# A nanobody against ribosomal protein bS18

The surface that this nanobody covered on small ribosomal subunit protein bS18 was built from short helical stretches and the loops around them. It mixed exposed acidic and basic side chains with small nonpolar patches and accessible backbone.

Target sequence: MAQQRRGGFKRRKKFDYIAANKIEYVDYKDTELLSRFVSERGKILPRRVTGTSAKNQRKVTTAIKRARVMALMPYVNED

Starting nanobody: QVQLQESGGGLVQAGSSLRLACAATGSISRPFGMGWYRQAPGKQRGMVAIIFKAGFTKYADSVKGRFTISRDNAKNTVYLQMNSLKPEDTATYYCHAKYFRGGYPGGPDDDYWGQGTQVTVSS

In silico complex, binder last:
Amino acid sequence: MAQQRRGGFKRRKKFDYIAANKIEYVDYKDTELLSRFVSERGKILPRRVTGTSAKNQRKVTTAIKRARVMALMPYVNED
Amino acid sequence: QVQLQESGGGLVQAGSSLRLACAATGSISRPFGMGWYRQAPGKQRGMVAIIFKAGFTKYADSVKGRFTISRDNAKNTVYLQMNSLKPEDTATYYCHAKYFRGGYPGGPDDDYWGQGTQVTVSS
């Protein structure tokens, strides 16, 4: 039955973290939450990588841009 | 299996400095967040300082300006520089590491804790 489960162990189901955790408001001051959505260099990760819906991606992107303006998160690290 | 090794605690006088270190071993993926929580007798464990992916940091208000968290190039070791220590900083300090389960940022997290190191600040 394990090998007959569609998706198997190596097929991790990508899902929208914002929706799955019932996050209604994406707070630009919540740098822990926002850090899930940036690379090690600080680039905003695309939806295909995180599984985020288009709606929630817009919320996350807006919050990250605000966090950068408020100096809570860096812009993309170009070093 | 992830293991966290803390070091650097001790007994010091108020106004002194200490540097805590924590190394994470046992996983091929890197933690997305590492830092310290502390617990004094009779109190709940509270966040002190955490460093996240891309170098983002978060500090408890009570330690801002006095404590600095940093990560070395190995990236699985973090340091807490604790300056201007006060008796109120006396607590057991627990290293904490947060990993994406299976390395996937869209999914749930796994949290790991160290055994704790005692910091005692005498007046």
């Amino acid at each position: 039955m394990a090998q007959q489960r569609r998706g198997g162990f190596k097929r991790r189901k990508k899902f929208d973290y914002i929706a799955a955790n019932k996050i209604e408001y994406v707070d630009y001051k919540d740098t822990e939450l926002l850090s899930r959505f940036v690379s090690e260099r600080g680039k905003i990760l695309p939806r295909r990588v995180t599984g985020t819906s288009a709606k929630n991606q817009r919320k996350v992107t807006t919050a990250i841009k605000r966090a950068r303006v408020m100096a809570l998160m860096p812009y993309v690290n170009e070093d | 299996q992830v293991q966290l090794q803390e070091s650097g605690g001790g007994l010091v006088q108020a106004g002194s400095s200490l540097r805590l270190a924590c190394a994470a071993t046992g996983s091929i993926s890197r933690p997305f967040g590492m830092g310290w929580y502390r617990q004094a007798p009779g109190k709940q464990r509270g966040m002190v300082a955490i460093i996240f992916k891309a170098g983002f940091t978060k500090y408890a208000d009570s330690v801002k300006g006095r404590f600095t968290i940093s990560r070395d190039n190995a990236k699985n070791t973090v340091y807490l520089q604790m300056n201007s220590l006060k008796p109120e900083d006396t607590a057991t300090y627990y290293c904490h590491a947060k990993y994406f389960r299976g390395g996937y940022p869209g999914g749930p997290d796994d949290d790991y804790w160290g055994q704790g190191t005692q910091v005692t600040v005498s007046s």

Every structure and outcome here came from computation, and none was checked by experiment. Residues are numbered sequentially along each chain, not by an antibody scheme.

At the start, the binder's Phe32, Phe100 and Asp109 gathered around the target's Arg36. Its CDR2 loop lay along the target from Glu32 to Glu40 and reached Met73 and Pro74, while its CDR3 loop extended to the target's Phe15 and Thr50. Each mutant was made from the running best, initially the starting nanobody, and compared with it. All replacements were in the binder.

## 1. Tyr104→Ser

Tyr104→Ser, in CDR3, was computed to be about neutral. The tyrosine had rested against the target's Lys14 and Thr50 and hydrogen-bonded to the backbone of Phe15 and Thr50, whereas serine only grazed Arg12. Those contacts were apparently dispensable, but the replacement offered no gain and was not kept.

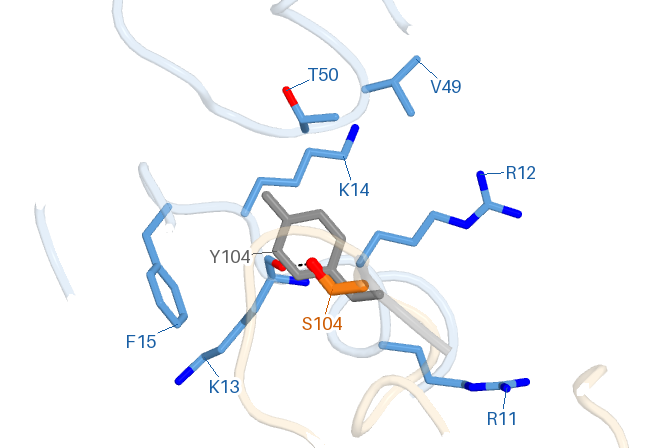
Tyr104→Ser near the target's Arg12, Lys14, Phe15 and Thr50, with the old side chain gray, the new one orange and target residues blue. Here and below, any dashes link polar atoms that lie close in one sampled model; only those that persist from model to model count as bonds in the text.

## 2. Tyr104→Lys

Tyr104→Lys was computed to be strongly unfavorable, and the complex could not be placed reliably. Since serine had been tolerated, losing the ring was an unlikely explanation. More plausibly, a positive charge was unwelcome beside the target's Arg12, Lys13 and Lys14.

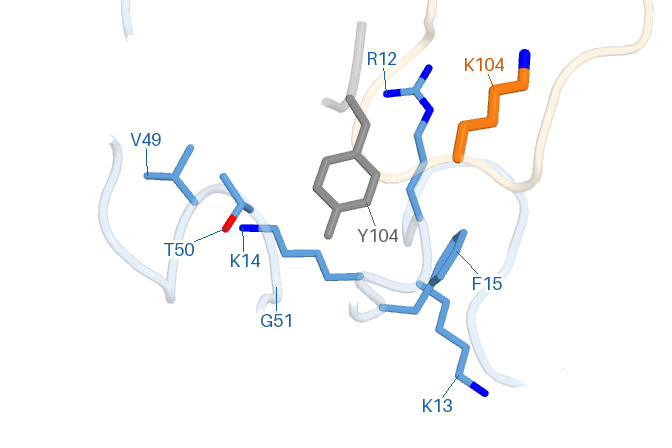
Tyr104→Lys, overlaid on the earlier pose, near the target's Arg12, Lys13 and Lys14.

## 3. Phe56→His

In CDR2, Phe56→His came out as strongly unfavorable in the computation. Phenylalanine had lain against the target's Ser35, Met73 and Pro74, but the mutant had no dependable binding pose. Histidine's polar ring probably suited the nonpolar methionine and proline poorly.

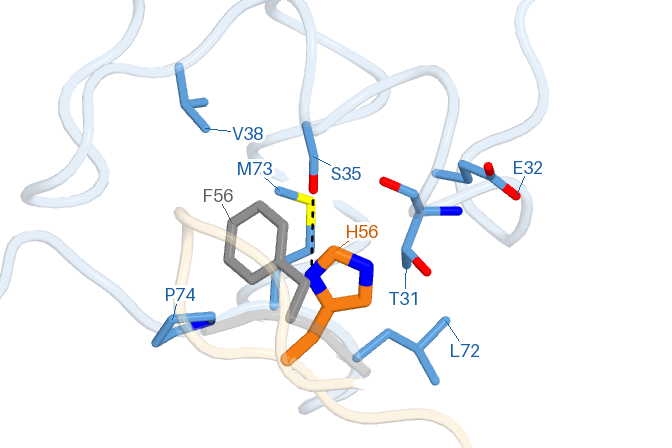
Phe56→His beside the target's Ser35, Met73 and Pro74.

## 4. Phe52→Ser

Phe52→Ser, also in CDR2, was computed to be unfavorable. The ring had pressed against the target's Glu32, whose side chain offers a short hydrocarbon stretch beneath its charge. With serine the pose became uncertain, suggesting that the ring helped to seat the loop.

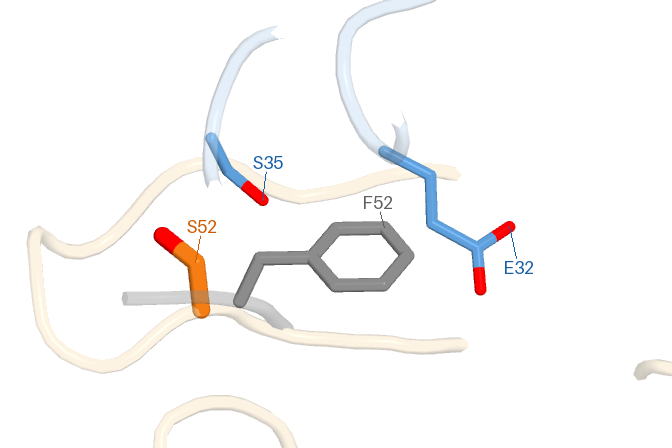
Phe52→Ser beside the target's Glu32 and Ser35.

## 5. Gly106→Trp

Gly106→Trp, in CDR3, left the computed outcome essentially unchanged. Glycine had only brushed the target's Phe15, Tyr17 and Thr50, while tryptophan settled against Tyr17 and Thr50. The binder's Phe52 also gained contact with Ser35, and its Phe56 with Thr31. However, its Tyr104 left Lys14, and its Gly107 lost a backbone hydrogen bond to Arg36. Gains and losses seemed to cancel, and the starting design remained the running best.

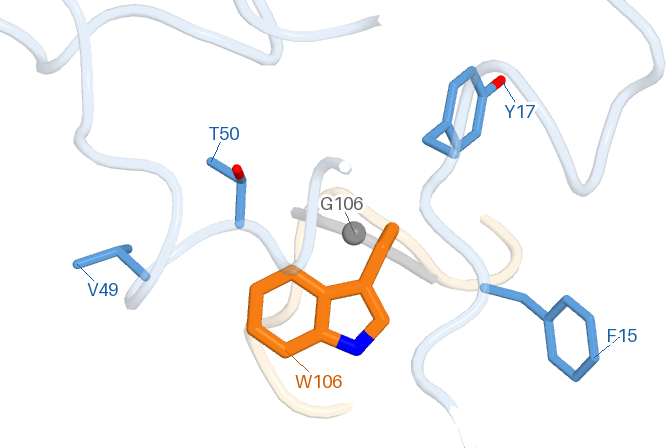
Gly106→Trp near the target's Phe15, Tyr17 and Thr50.

## 6. Phe52→Asn

For Phe52→Asn, the computed effect was strongly unfavorable, with no trustworthy pose. A small polar amide presumably could not stand in for the ring against the target's Glu32, though the contacts did not show why it fared worse than serine.

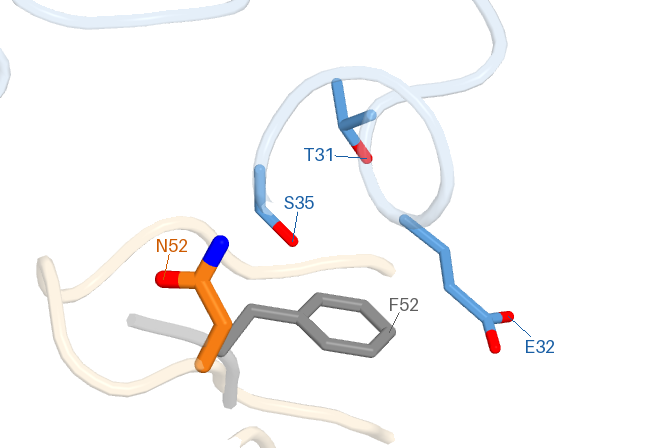
Phe52→Asn, overlaid on the earlier pose, near the target's Thr31, Glu32 and Ser35.

## 7. Phe56→Gly

Phe56→Gly was computed to be unfavorable and left the binder's placement in doubt. Glycine had no side chain with which to cover the target's Ser35, Met73 and Pro74, and it may also have loosened the loop.

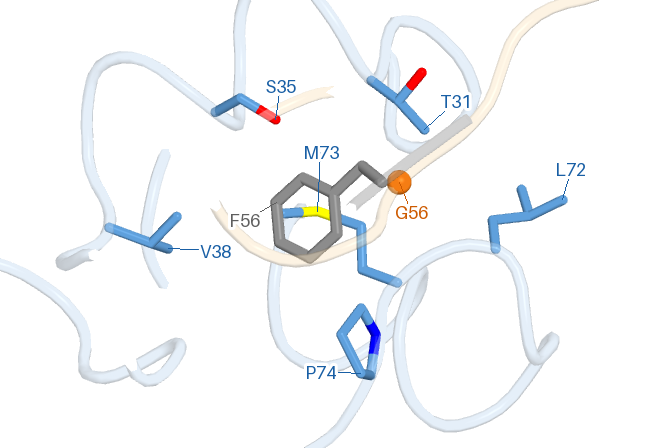
Phe56→Gly beside the target's Ser35, Met73 and Pro74.

## 8. Phe52→Ile

The computation found Phe52→Ile unfavorable, again without a reliable pose. Isoleucine is nonpolar but branched, so hydrophobicity alone seemed insufficient. The flat face of phenylalanine may have mattered against the target's Glu32.

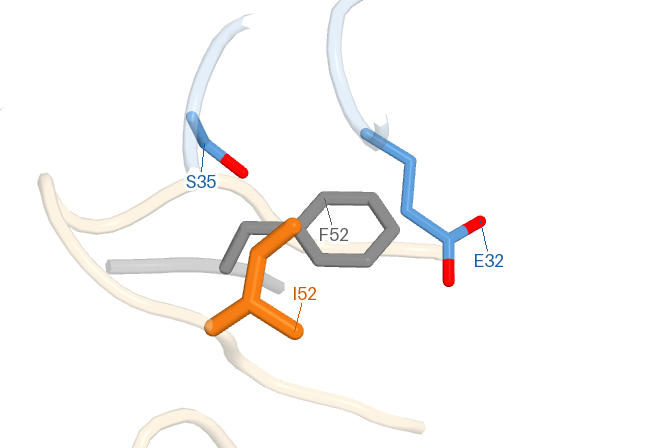
Phe52→Ile beside the target's Glu32 and Ser35.

## 9. Phe32→His

Phe32→His, in CDR1, was computed to be favorable and became the running best. Phenylalanine had leaned on the target's Glu32 and Arg36, whereas histidine made only glancing contact with Arg36. CDR2 shifted as well: the binder's Phe52 and Lys53 met Ser35, and its Phe56 met Thr31, while Lys53 left Ser39 and Phe56 left Pro74. A smaller, more polar ring may have suited these charged surroundings and let CDR2 settle against the helix.

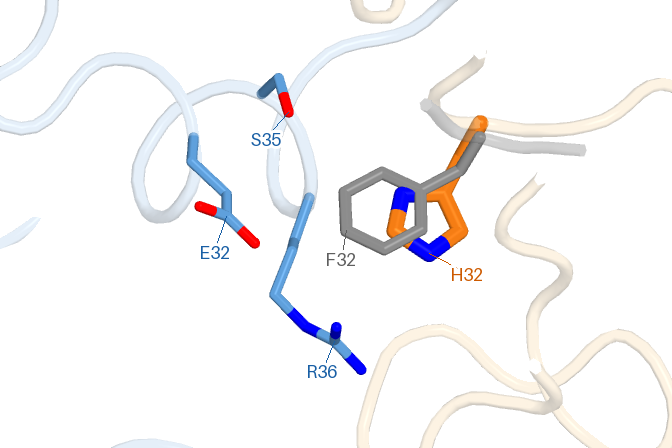
Phe32→His beside the target's Glu32, Ser35 and Arg36.

## 10. Ala54→Lys

Ala54→Lys, in CDR2, was computed to be strongly unfavorable, and no convincing pose emerged. Alanine had lightly touched the target's Val38, Ser39, Glu40 and Gly42. Although lysine might in principle pair with Glu40, there was probably too little room for it against this loop.

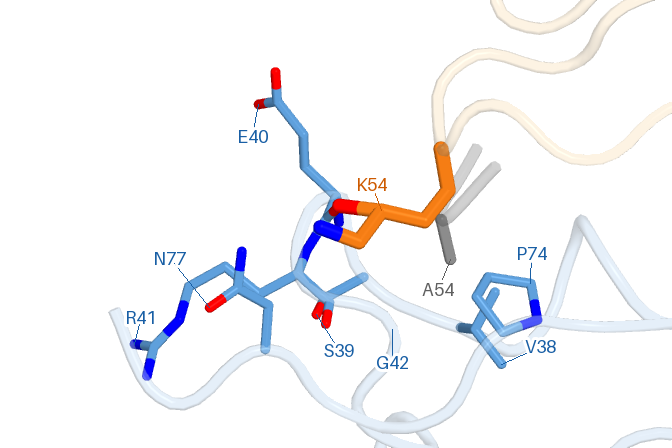
Ala54→Lys near the target's Val38, Ser39, Glu40 and Gly42.

## 11. Pro105→Val

Pro105→Val, in CDR3, gave a favorable computed result and joined His32 in the running best. Proline had made a backbone hydrogen bond to the target's Arg36; valine instead made nonpolar contact with Val49. Elsewhere, the binder's Pro108 reached Phe15, its Lys53 reached Arg36, and its Phe56 regained Pro74. Its Phe52 and Lys53 drew away from Ser35, and its Tyr104 lost the hydrogen bond to Phe15. The added hydrophobic packing plausibly outweighed these losses.

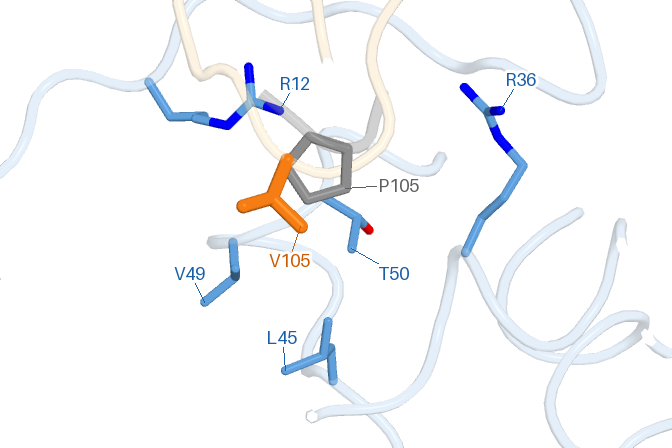
Pro105→Val near the target's Arg36, Leu45, Val49 and Thr50.

## 12. Phe56→Tyr

Phe56→Tyr was computed to be unfavorable. Tyrosine kept the contacts with the target's Thr31, Ser35, Met73 and Pro74 but exchanged Leu72 for Val38. The salt bridge to the target's Glu32 passed from the binder's Lys58 to its Lys98, while its Phe52 gained Ser35 and its Val105 gained a backbone hydrogen bond to Arg36. These additions did not rescue the mutant, perhaps because the hydroxyl added bulk and polarity at a largely nonpolar patch.

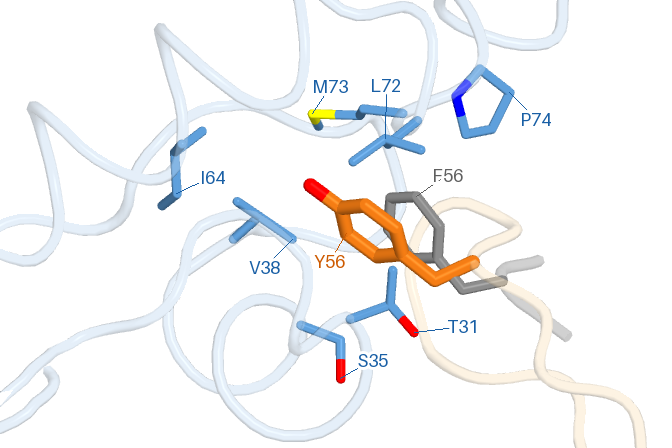
Phe56→Tyr among the target's Thr31, Ser35, Val38, Leu72, Met73 and Pro74.

## 13. Phe52→Leu

With Phe52→Leu, the computed outcome was strongly unfavorable. Leucine still lay against the target's Glu32 and also reached Ser35. The binder's Val105 moved from Val49 to Thr50 and formed a backbone hydrogen bond to Arg36. These changes did not readily explain so large a drop, but the result agreed with a preference for phenylalanine at position 52.

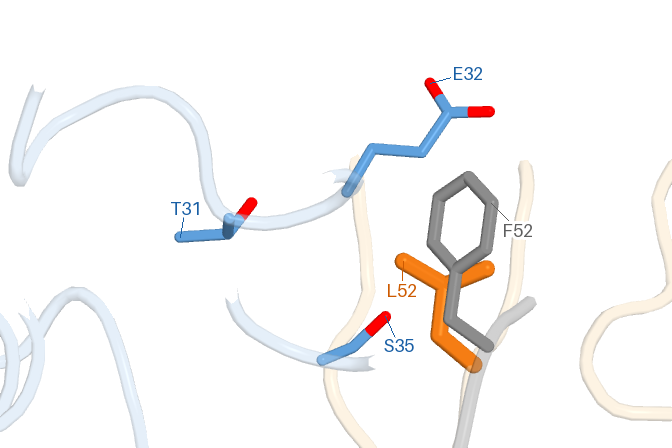
Phe52→Leu beside the target's Thr31, Glu32 and Ser35.

## 14. Gly106→Trp

Gly106→Trp, now alongside His32 and Val105, was computed to be strongly unfavorable. Glycine had skimmed the target's Phe15, Tyr17, Arg36 and Thr50, and with tryptophan the pose could no longer be trusted. The same replacement had been neutral in the starting design. The neighboring Val105 may have left CDR3 less able to accommodate a large ring, although the effect of His32 could not be separated out.

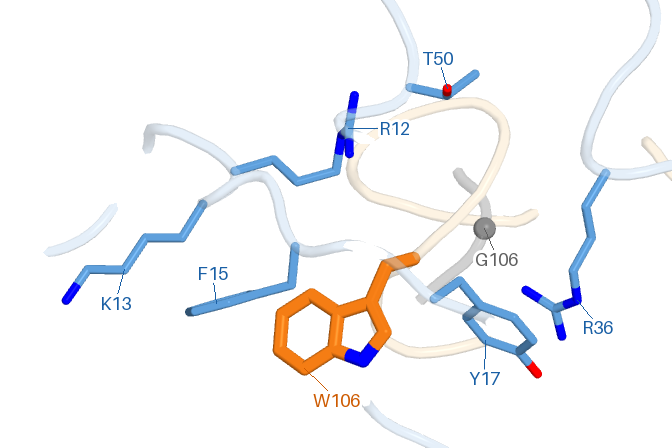
Gly106→Trp near the target's Phe15, Tyr17, Arg36 and Thr50.

## 15. Ala54→Thr

Ala54→Thr proved strongly unfavorable in the computation, yielding no secure pose. Alanine had sat just within reach of the target's Val38, Ser39, Glu40, Gly42 and Pro74. Threonine is uncharged and only modestly larger, so this result and the lysine one together pointed to limited space.

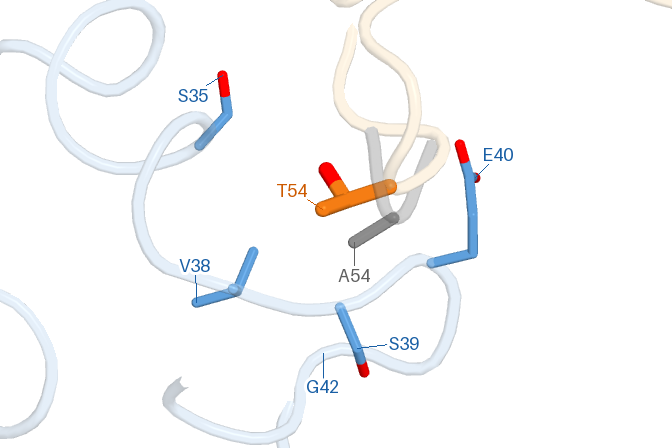
Ala54→Thr, overlaid on the earlier pose, near the target's Val38, Ser39, Glu40 and Gly42.

## 16. Phe56→Ile

Phe56→Ile was computed to be strongly favorable and became the running best. Isoleucine held on to the target's Thr31, Ser35, Met73 and Pro74 while giving up Leu72, and the binder's Phe52 regained Ser35. Set beside histidine, glycine and tyrosine, this suggested that the patch suited a compact, fully nonpolar side chain, which may have let CDR2 sit more snugly.

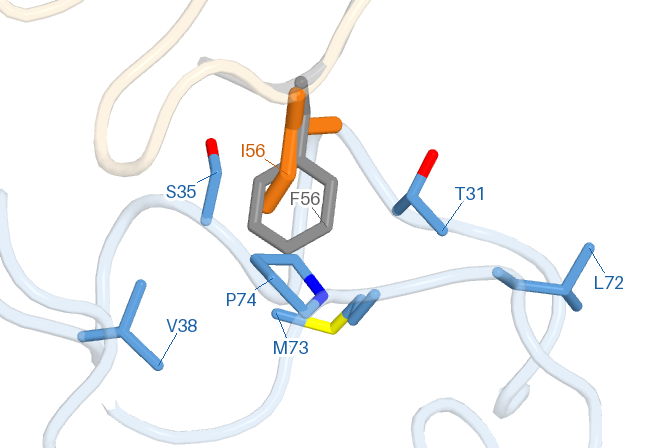
Phe56→Ile among the target's Thr31, Ser35, Leu72, Met73 and Pro74.

## What this target wants from a binder

The best design overall carried Phe32→His/Pro105→Val/Phe56→Ile. It was computed to be far more favorable than the start, and its interface was modelled with confidence.

Final nanobody: QVQLQESGGGLVQAGSSLRLACAATGSISRPHGMGWYRQAPGKQRGMVAIIFKAGITKYADSVKGRFTISRDNAKNTVYLQMNSLKPEDTATYYCHAKYFRGGYVGGPDDDYWGQGTQVTVSS

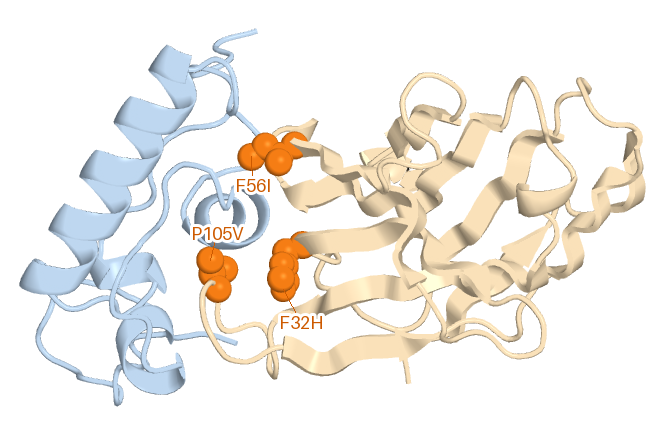
The final complex, with the target pale blue, the binder pale orange and the side chains that differ from the start as orange spheres.

CDR2 carried much of the modelled interface. The predictions favored phenylalanine at binder position 52, against the target's Glu32 and Ser35, and a compact hydrophobe, isoleucine, at 56, against Thr31, Ser35, Met73 and Pro74. They favored a small residue at 54, where alanine's backbone hydrogen-bonded to the target's Glu40. In the other loops, they preferred histidine to phenylalanine at 32, and valine to proline at 105, facing the target's Val49.

Other contacts came from positions that were never varied, so their importance remained untested. The binder's Lys58 and framework Arg71 formed salt bridges with the target's Glu32 and Glu40, respectively, and its Lys53 hydrogen-bonded to the backbone of Arg36 and Val38. The target's Arg36 was also held by the ring of the binder's Phe100, the backbone of its Gly107 and the charge of its Asp109, while the binder's Pro108 covered the target's Phe15.

The predictions argued against polar or aliphatic substitutes at binder position 52, added bulk at 54, and polar rings or glycine at 56. They also disfavored a positive charge at 104, near the target's basic stretch, and tryptophan at 106 once His32 and Val105 were present. Overall, they favored side chains matched in size and polarity to each patch over those that simply touched more of the target.